# Side-chain preferences of a minibinder against a core-binding domain protein

A tryptophan set among arginines and glutamates is the most distinctive residue of the site considered here, a largely helical surface on a core-binding (CB) domain-containing protein. The binder is a 66-residue minibinder with two helices. All structures and binding outcomes below are computed predictions, and none has been measured.

Target sequence: MAKEHVKRKMSGKEQVFWGKYAEKLAKYGVSGRNAEWHVRRAQEFVYGLDGLKLNAVSSAYLDSYLDVLGRTPGFKVWQLRQVIYALRILFLEMTELDWPAAYDWKKGSGRLIRHFGIQLPWQAVF

Starting binder sequence: MSDDLTPEERRIKRSMRRGIELMRKVMSRIPPDATDEEAMAIWDAIIDELPDRYRSAFDDFEDDDD

Structure prediction before any mutation:
């Protein structure tokens, strides 16, 4: 019975990283269940990096990631908005990269509107 | 033609493919009518099952990273 609760414990670095991220969420006014989902959105991204350092991620990588999510069936508007906001905090607060401050996070929101509100051909993107 | 990719760019493409694969796995295992609590529990179970190689991204993180 208790074995289903037994998780592999995160390494010390993992625990510190996510604890620090959660503190940053709180400073942005994100708490409770919303914070839990923000953490999970960031984890999905980070765990998918497969050895790529977070500080090595390009804006083109992020564009492609968000593009794929925006076209994924079953992914709801509020979930994708959470991803964008969660990743913004991740890149601004947990990395040394320069491009996140100049990245157009509002265009990511425009993709959300286009995917859910207006059916536009994605071919026009590039 | 695509042989112009640097080793770093090639690693990035592999990482993107794995991230998408993880996303698809999560979405396929969570029922469309799951409650938030059920979805979170399934998500956590998937993360707990990840091979150690997915966790290597943290090997280079330091506590004083900012």
């Amino acid at each position: 019975m208790a074995k289903e609760h037994v998780k592999r414990k995160m390494s010390g670095k993992e625990q510190v990283f996510w604890g620090k991220y959660a503190e940053k969420l709180a400073k942005y006014g994100v708490s409770g269940r919303n914070a839990e989902w923000h953490v999970r959105r960031a984890q999905e991204f980070v765990y998918g990096l497969d050895g790529l350092k977070l500080n090595a991620v390009s804006s083109a990588y992020l564009d492609s990631y968000l593009d794929v999510l925006g076209r994924t069936p079953g992914f709801k508007v509020w979930q994708l908005r959470q991803v964008i906001y969660a990743l913004r905090i991740l890149f601004l607060e947990m990395t040394e990269l320069d491009w996140p401050a100049a990245y157009d996070w509002k265009k990511g929101s425009g993709r959300l509107i286009r995917h859910f509100g207006i059916q536009l051909p994605w071919q026009a993107v590039f | 033609m695509s042989d112009d990719l640097t080793p770093e760019e090639r690693r990035i493409k592999r990482s993107m493919r794995r991230g998408i694969e993880l996303m698809r796995k999560v979405m396929s295992r969570i029922p469309p009518d799951a409650t938030d609590e059920e979805a979170m529990a399934i998500w956590d179970a998937i993360i707990d099952e990840l091979p150690d190689r997915y966790r290597s991204a943290f090997d280079d993180f330091e506590d004083d990273d900012d």

Each step introduces mutations into the working design, meaning the best binder so far. Mutated residues always belong to the binder.

Step 1. Against the starting design, glutamine in place of Asp60 with tyrosine in place of Asp65 likely ties on predicted binding. The starting binder cannot be placed reliably on the target, so there are no earlier contacts to compare. In the variant's tail, Gln60 rests against target Lys53 and Tyr65 against target Val16, without evident benefit. Neither is kept.

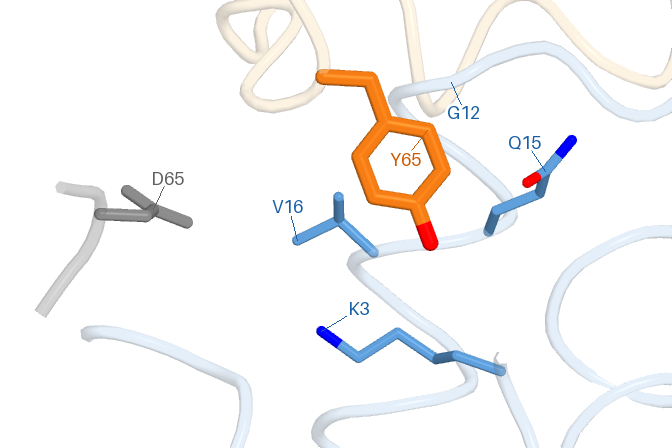
Tyrosine in place of Asp65 near target Val16, with the old binder overlaid on the new pose, the old side chain gray, the new one orange and target residues blue. Dashes in these pictures mark polar contacts in a single prediction; a bond that most other predictions lack is treated as absent in the text.

Step 2. In terms of predicted binding, glutamine in place of Met27 with phenylalanine in place of Met40 is an improvement. Where the pose was uncertain, Gln27 on helix 1 now meets target Phe75, and Phe40 on helix 2 lies against target Arg33, Glu36, Trp37 and Arg40. An aromatic ring plausibly suits the tryptophan and the long arginine side chains, although either mutation could be responsible. Both enter the working design.

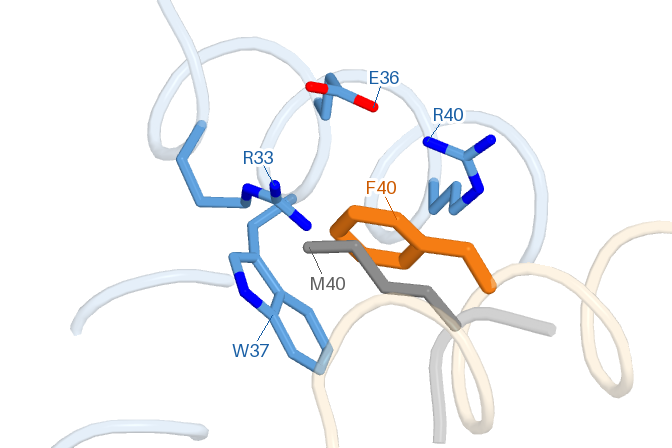
Phenylalanine in place of Met40, beside target Arg33, Glu36, Trp37 and Arg40.

Step 3. With histidine in place of Glu37 and glutamate in place of Asp65, modelled affinity seems the same as the working design's. Position 37 on helix 2 gives up a salt bridge to target Arg33, and position 65 one to target Lys20. Neither replacement finds a lasting partner, which suggests that these bridges contribute little here. The mutations are set aside.

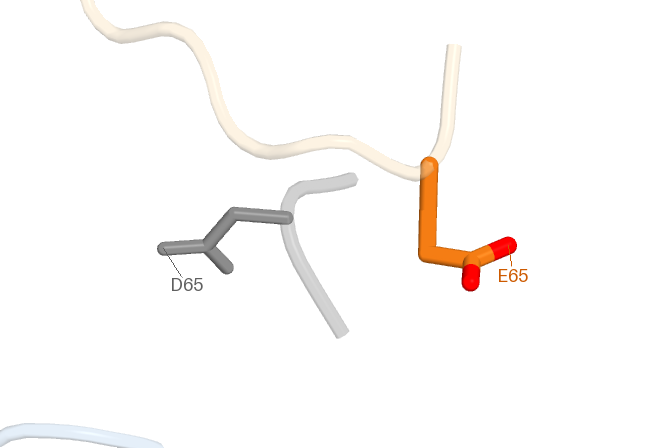
Glutamate in place of Asp65, with the old binder overlaid on the new pose and no target residue near enough to draw.

Step 4. In this binder, methionine in place of Phe40 with glutamate in place of Asp48 reduces predicted binding. Phe40 lay in the patch around target Trp37, and Asp48, also on helix 2, touched target Lys7. The variant has no dependable pose. Losing the ring may matter at this stage, but the two effects cannot be separated, and both mutations are dropped.

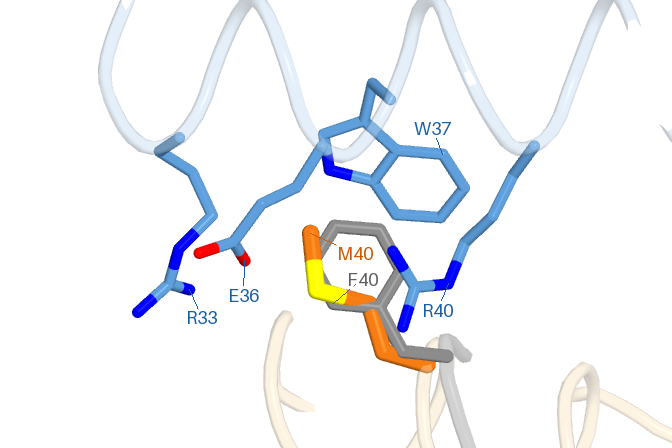
Methionine in place of Phe40, with target Arg33, Glu36, Trp37 and Arg40.

Step 5. The variant with glutamate in place of Ile47 and isoleucine in place of Phe61 is predicted to be a weaker binder. Ile47 on helix 2 lay against target Tyr47, and Phe61 in the tail against target Val16 and Phe17. The pose now becomes uncertain, perhaps because one nonpolar contact acquires a charge while the other loses its ring. The working design stands.

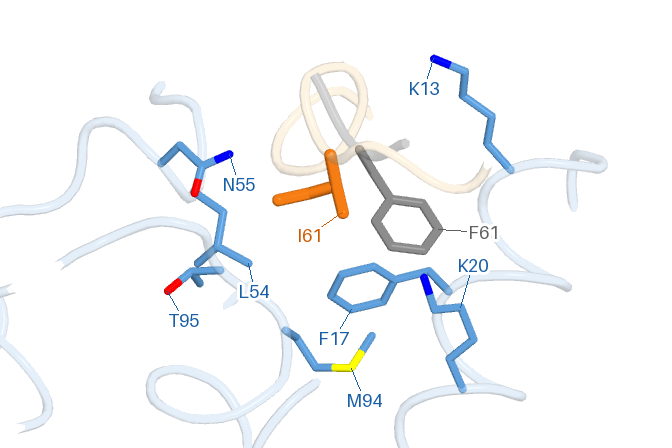
Isoleucine in place of Phe61, near target Lys13, Phe17 and Leu54.

Step 6. Against the working design, tyrosine in place of Phe58 with glutamate in place of Asp60 likely ties on computed binding. On helix 2, Tyr58 adds hydrogen bonds to target Glu14 and Tyr47 but loses the phenylalanine's contact with target Trp18. Glu60 stays by target Lys53 while leaving target Asn55, and binder Asp59 loses a backbone hydrogen bond to target Lys13. Gains and losses may cancel, and neither mutation is retained.

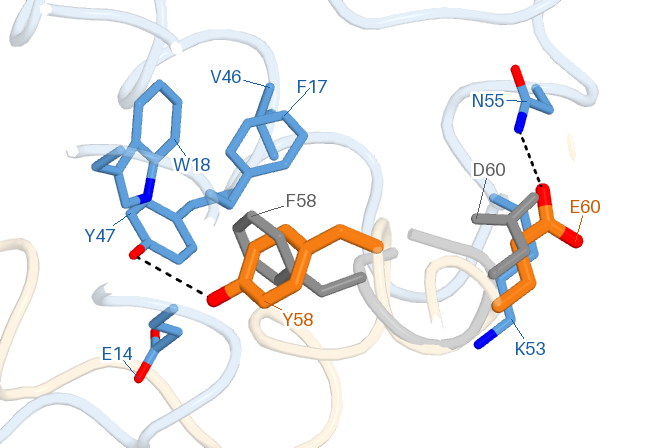
Tyrosine in place of Phe58 and glutamate in place of Asp60, with target Glu14, Trp18, Tyr47 and Lys53.

Step 7. For predicted binding, leucine in place of Arg11 is an improvement over the working design. The arginine on helix 1 had no stable partner, whereas leucine settles against target Gly51 and Leu52. Binder Arg53 also gains contact with target Asp50. A compact nonpolar side chain appears to suit this spot in the present design, and Leu11 is carried forward.

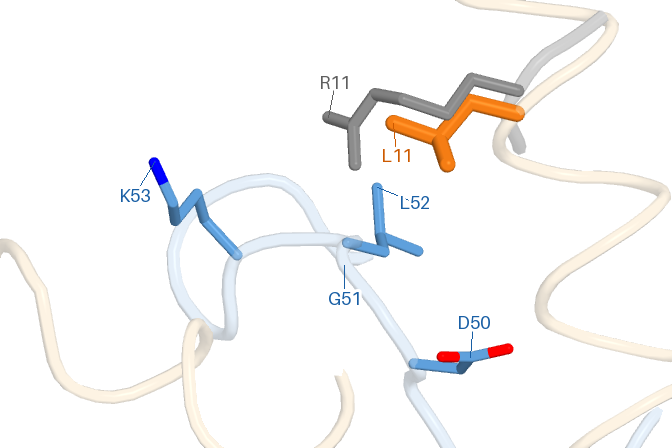
Leucine in place of Arg11, beside the target loop from Asp50 to Lys53.

Step 8. With methionine in place of Phe40 and arginine in place of Tyr54, computed affinity appears unchanged. Met40 covers the same patch around target Trp37 and also reaches target Arg33. On helix 2, Arg54 trades the tyrosine's contact with target Gly48 for a salt bridge to target Asp50, against which binder Arg53 no longer packs. The ring at position 40 thus seems replaceable in this setting, though neither mutation is adopted.

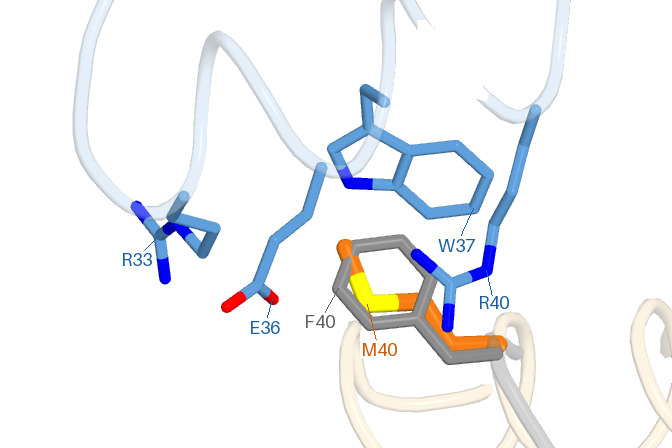
Methionine in place of Phe40, next to target Arg33, Glu36, Trp37 and Arg40.

Step 9. Together, phenylalanine in place of Leu5, aspartate in place of Glu49, lysine in place of Arg53 and histidine in place of Arg55 do not appreciably alter predicted binding. Positions 5 and 49 make no lasting target contact before or after. On helix 2, Lys53 loses the salt bridge to target Asp50, while His55 exchanges a salt bridge to target Glu14 for a hydrogen bond and reaches target Tyr47. Neither bridge looks essential, and the working design is unchanged.

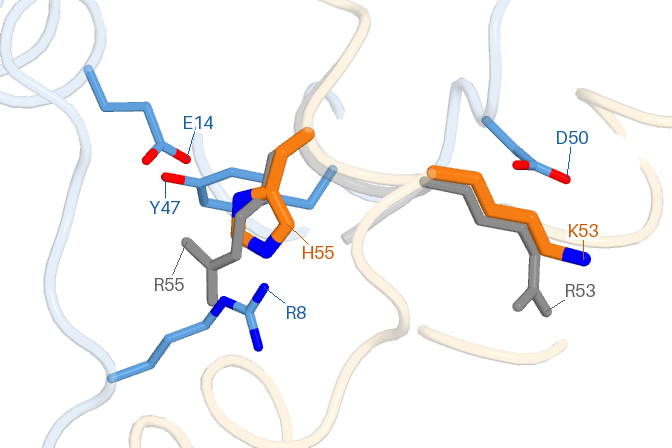
Histidine in place of Arg55 and lysine in place of Arg53, with target Glu14, Tyr47 and Asp50.

Step 10. The variant with phenylalanine in place of Met23 and arginine in place of Pro51 is modelled as a stronger binder. On helix 1, Phe23 preserves contacts with target Glu44, Leu69 and Thr72 and extends to target Phe75. On helix 2, where proline had no steady partner, Arg51 touches target Met10 and hydrogen-bonds to target Tyr47. Binder Leu50 and Arg53 lose their contacts, but aromatic packing, the new hydrogen bond or both may outweigh this. Both mutations are kept.

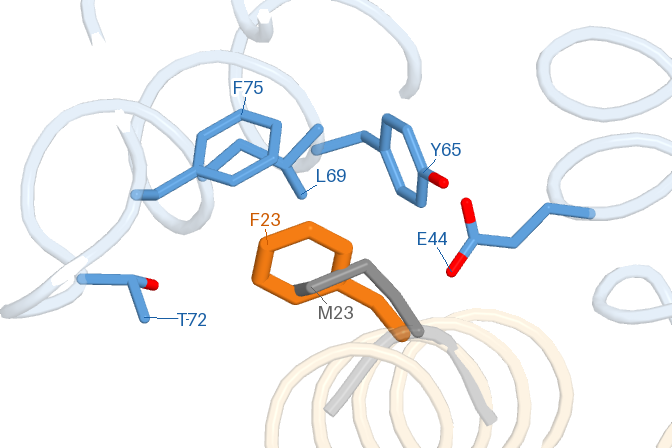
Phenylalanine in place of Met23, near target Glu44, Leu69, Thr72 and Phe75.

Step 11. Against the working design, the combination of leucine in place of Met16, serine in place of Arg18, phenylalanine in place of Leu50 and glycine in place of Tyr54 likely wins on predicted binding. On helix 1, Leu16 retains the contacts with target Tyr61, Ser64 and Tyr65, and Ser18 swaps a salt bridge to target Asp50 for a hydrogen bond to the backbone of target Gly48. On helix 2, Phe50 gains contact with target Tyr47, while position 54 still only grazes the target. Smaller residues at 18 and 54 may permit a closer fit, but no single mutation can be credited. All four are carried forward.

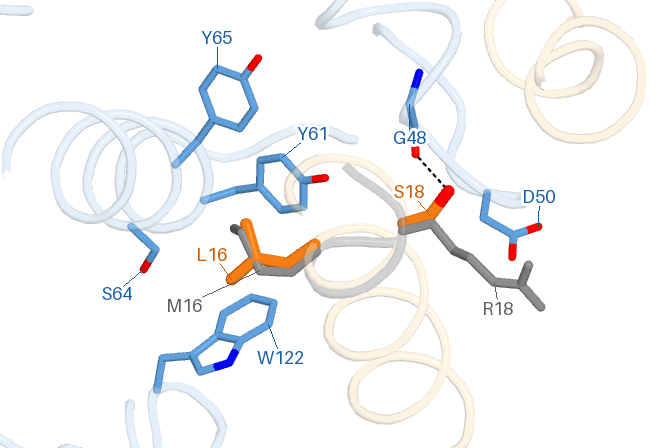
Leucine in place of Met16 and serine in place of Arg18, with target Gly48, Asp50, Tyr61 and Tyr65.

Step 12. In terms of computed binding, valine in place of Ile12 is neither a gain nor a loss. Both branched side chains reach target Tyr61 from helix 1, so the extra carbon of isoleucine seems to matter little. Ile12 remains.

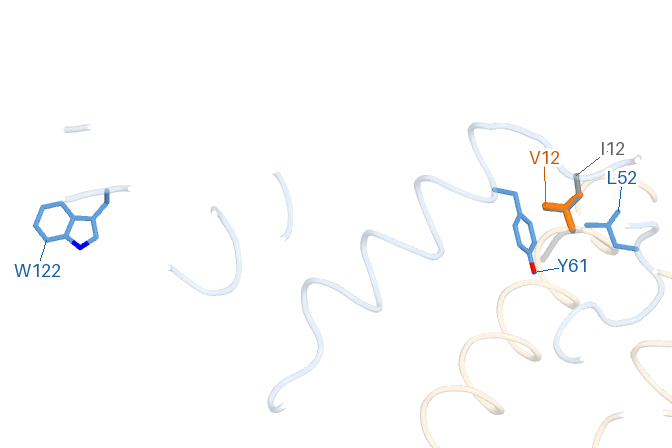
Valine in place of Ile12, near target Leu52, Tyr61 and Trp122.

Step 13. With alanine in place of Gly19, predicted affinity is seemingly the same. This helix 1 position keeps its backbone hydrogen bond with target Gly48 and now also packs against that residue and target Tyr65. Binder Ser15 shifts a hydrogen bond from the backbone of target Asp50 to that of Leu49. The methyl group appears to fit without clear advantage and is not kept at this step.

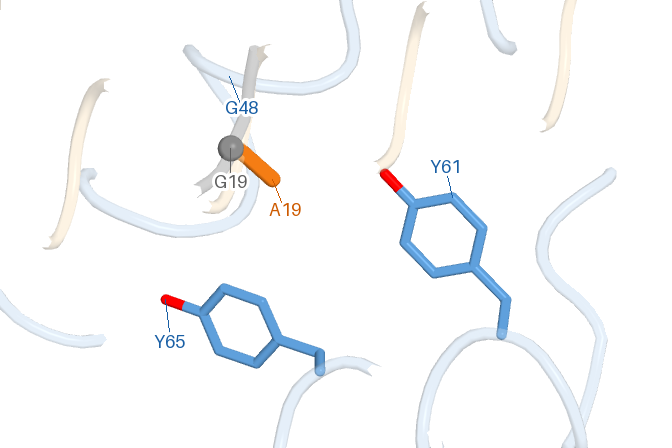
Alanine in place of Gly19, with target Gly48, Tyr61 and Tyr65.

Step 14. In this binder, alanine in place of Gly19, serine in place of Trp43 and glutamine in place of Asp66 together boost predicted binding. Ala19 repeats its contacts from step 13, and position 66 stays free of the target. Trp43 on helix 2 lay against target Trp37, Arg40, Arg41 and Glu44, whereas serine scarcely reaches that surface. Binder Val26 and Ile47 now meet target Glu44, which binder Phe23 leaves. Since alanine alone tied, removing the bulky ring may help the helices settle, although no variant isolates that change. All three mutations are retained.

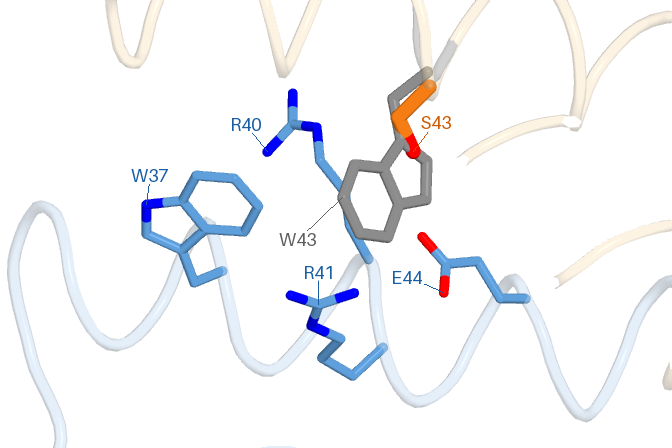
Serine in place of Trp43, facing target Trp37, Arg40, Arg41 and Glu44.

Step 15. The variant with alanine in place of Ser15, tyrosine in place of Asp44 and tryptophan in place of Ala57 is predicted to be a far weaker binder. Ala15 on helix 1 lacks the hydroxyl that bonded to target Tyr61 and the backbone of target Leu49. On helix 2, Tyr44 forfeits a salt bridge to target Arg40. Trp57 reaches target Phe17, Trp18, Val46 and Tyr47 but loses the backbone hydrogen bond with target Leu54. Lost polar bonds, crowding or both could outweigh the added packing, and all three mutations are discarded.

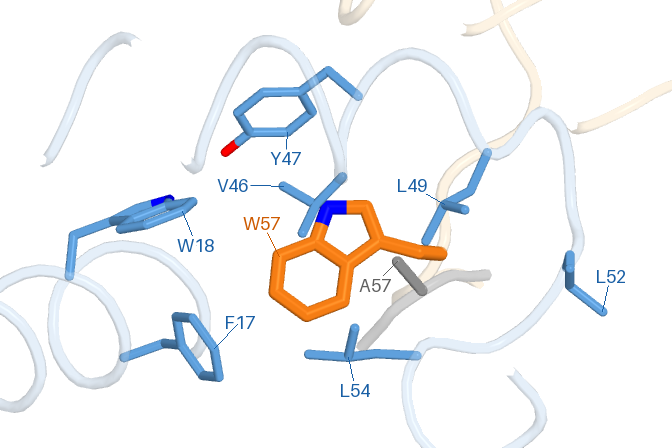
Tryptophan in place of Ala57, among target Phe17, Trp18, Tyr47, Leu49 and Leu54.

Step 16. Against the working design, arginine in place of Leu11 with arginine in place of Asp63 likely ties on modelled binding. Position 11 leaves target Gly51 and Leu52, and position 63 in the tail loses its glancing contact with target Lys13 and Val16. Binder Arg14 also loses a hydrogen bond to the backbone of target Asp50. The contacts do not explain why undoing step 7 carries no clear cost, and leucine's value may depend on the surrounding sequence. Neither mutation is kept.

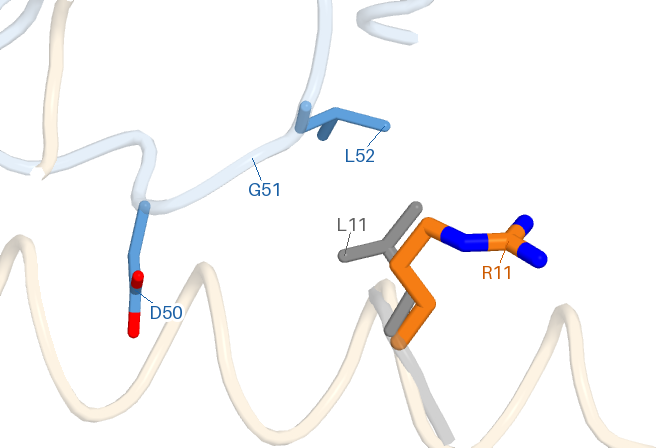
Arginine in place of Leu11, beside target Asp50, Gly51 and Leu52.

The best design overall is the one from step 14. It has a confidently modelled interface and is predicted to bind far better than the starting binder.

Final binder sequence: MSDDLTPEERLIKRSLRSAIELFRKVQSRIPPDATDEEAFAISDAIIDEFRDRGRSAFDDFEDDDQ

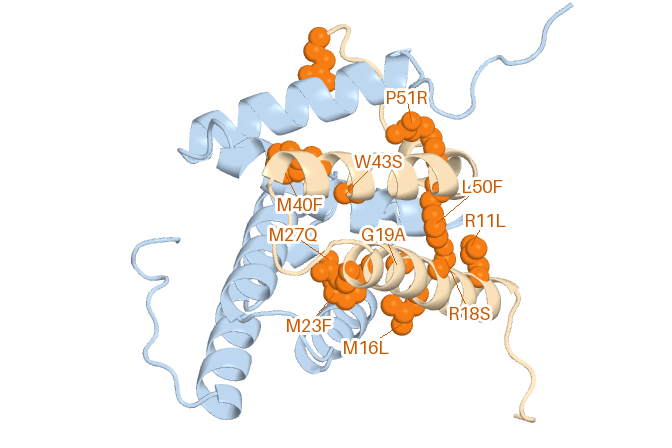
The final complex, with the target pale blue, the binder pale orange and side chains that differ from the start as orange spheres.

Against this target, the predictions favor a first helix with small residues at 15, 18 and 19, where serines can hydrogen-bond to the target backbone at Gly48 and Leu49. Nonpolar side chains flank them: aliphatic residues at 12 and 16 against target Tyr61, phenylalanine at 23 joining binder Gln27 at target Phe75 and, less consistently, leucine at 11.

On the second helix and tail, they favor phenylalanine, or in some settings methionine, at 40 against target Trp37, and Ile47, Phe50 and Arg51 around target Tyr47. The favored design also has aromatic rings at 58 and 61 by target Phe17, aspartate at 44 opposite target Arg40, and small residues at 43, 54 and 57. Several other salt bridges appear dispensable.

The warnings all come from grouped mutations. The predictions disfavor a charge at 47 combined with loss of the ring at 61 and, most strongly, bulk at 57 combined with loss of the Ser15 hydroxyl and the Asp44 charge.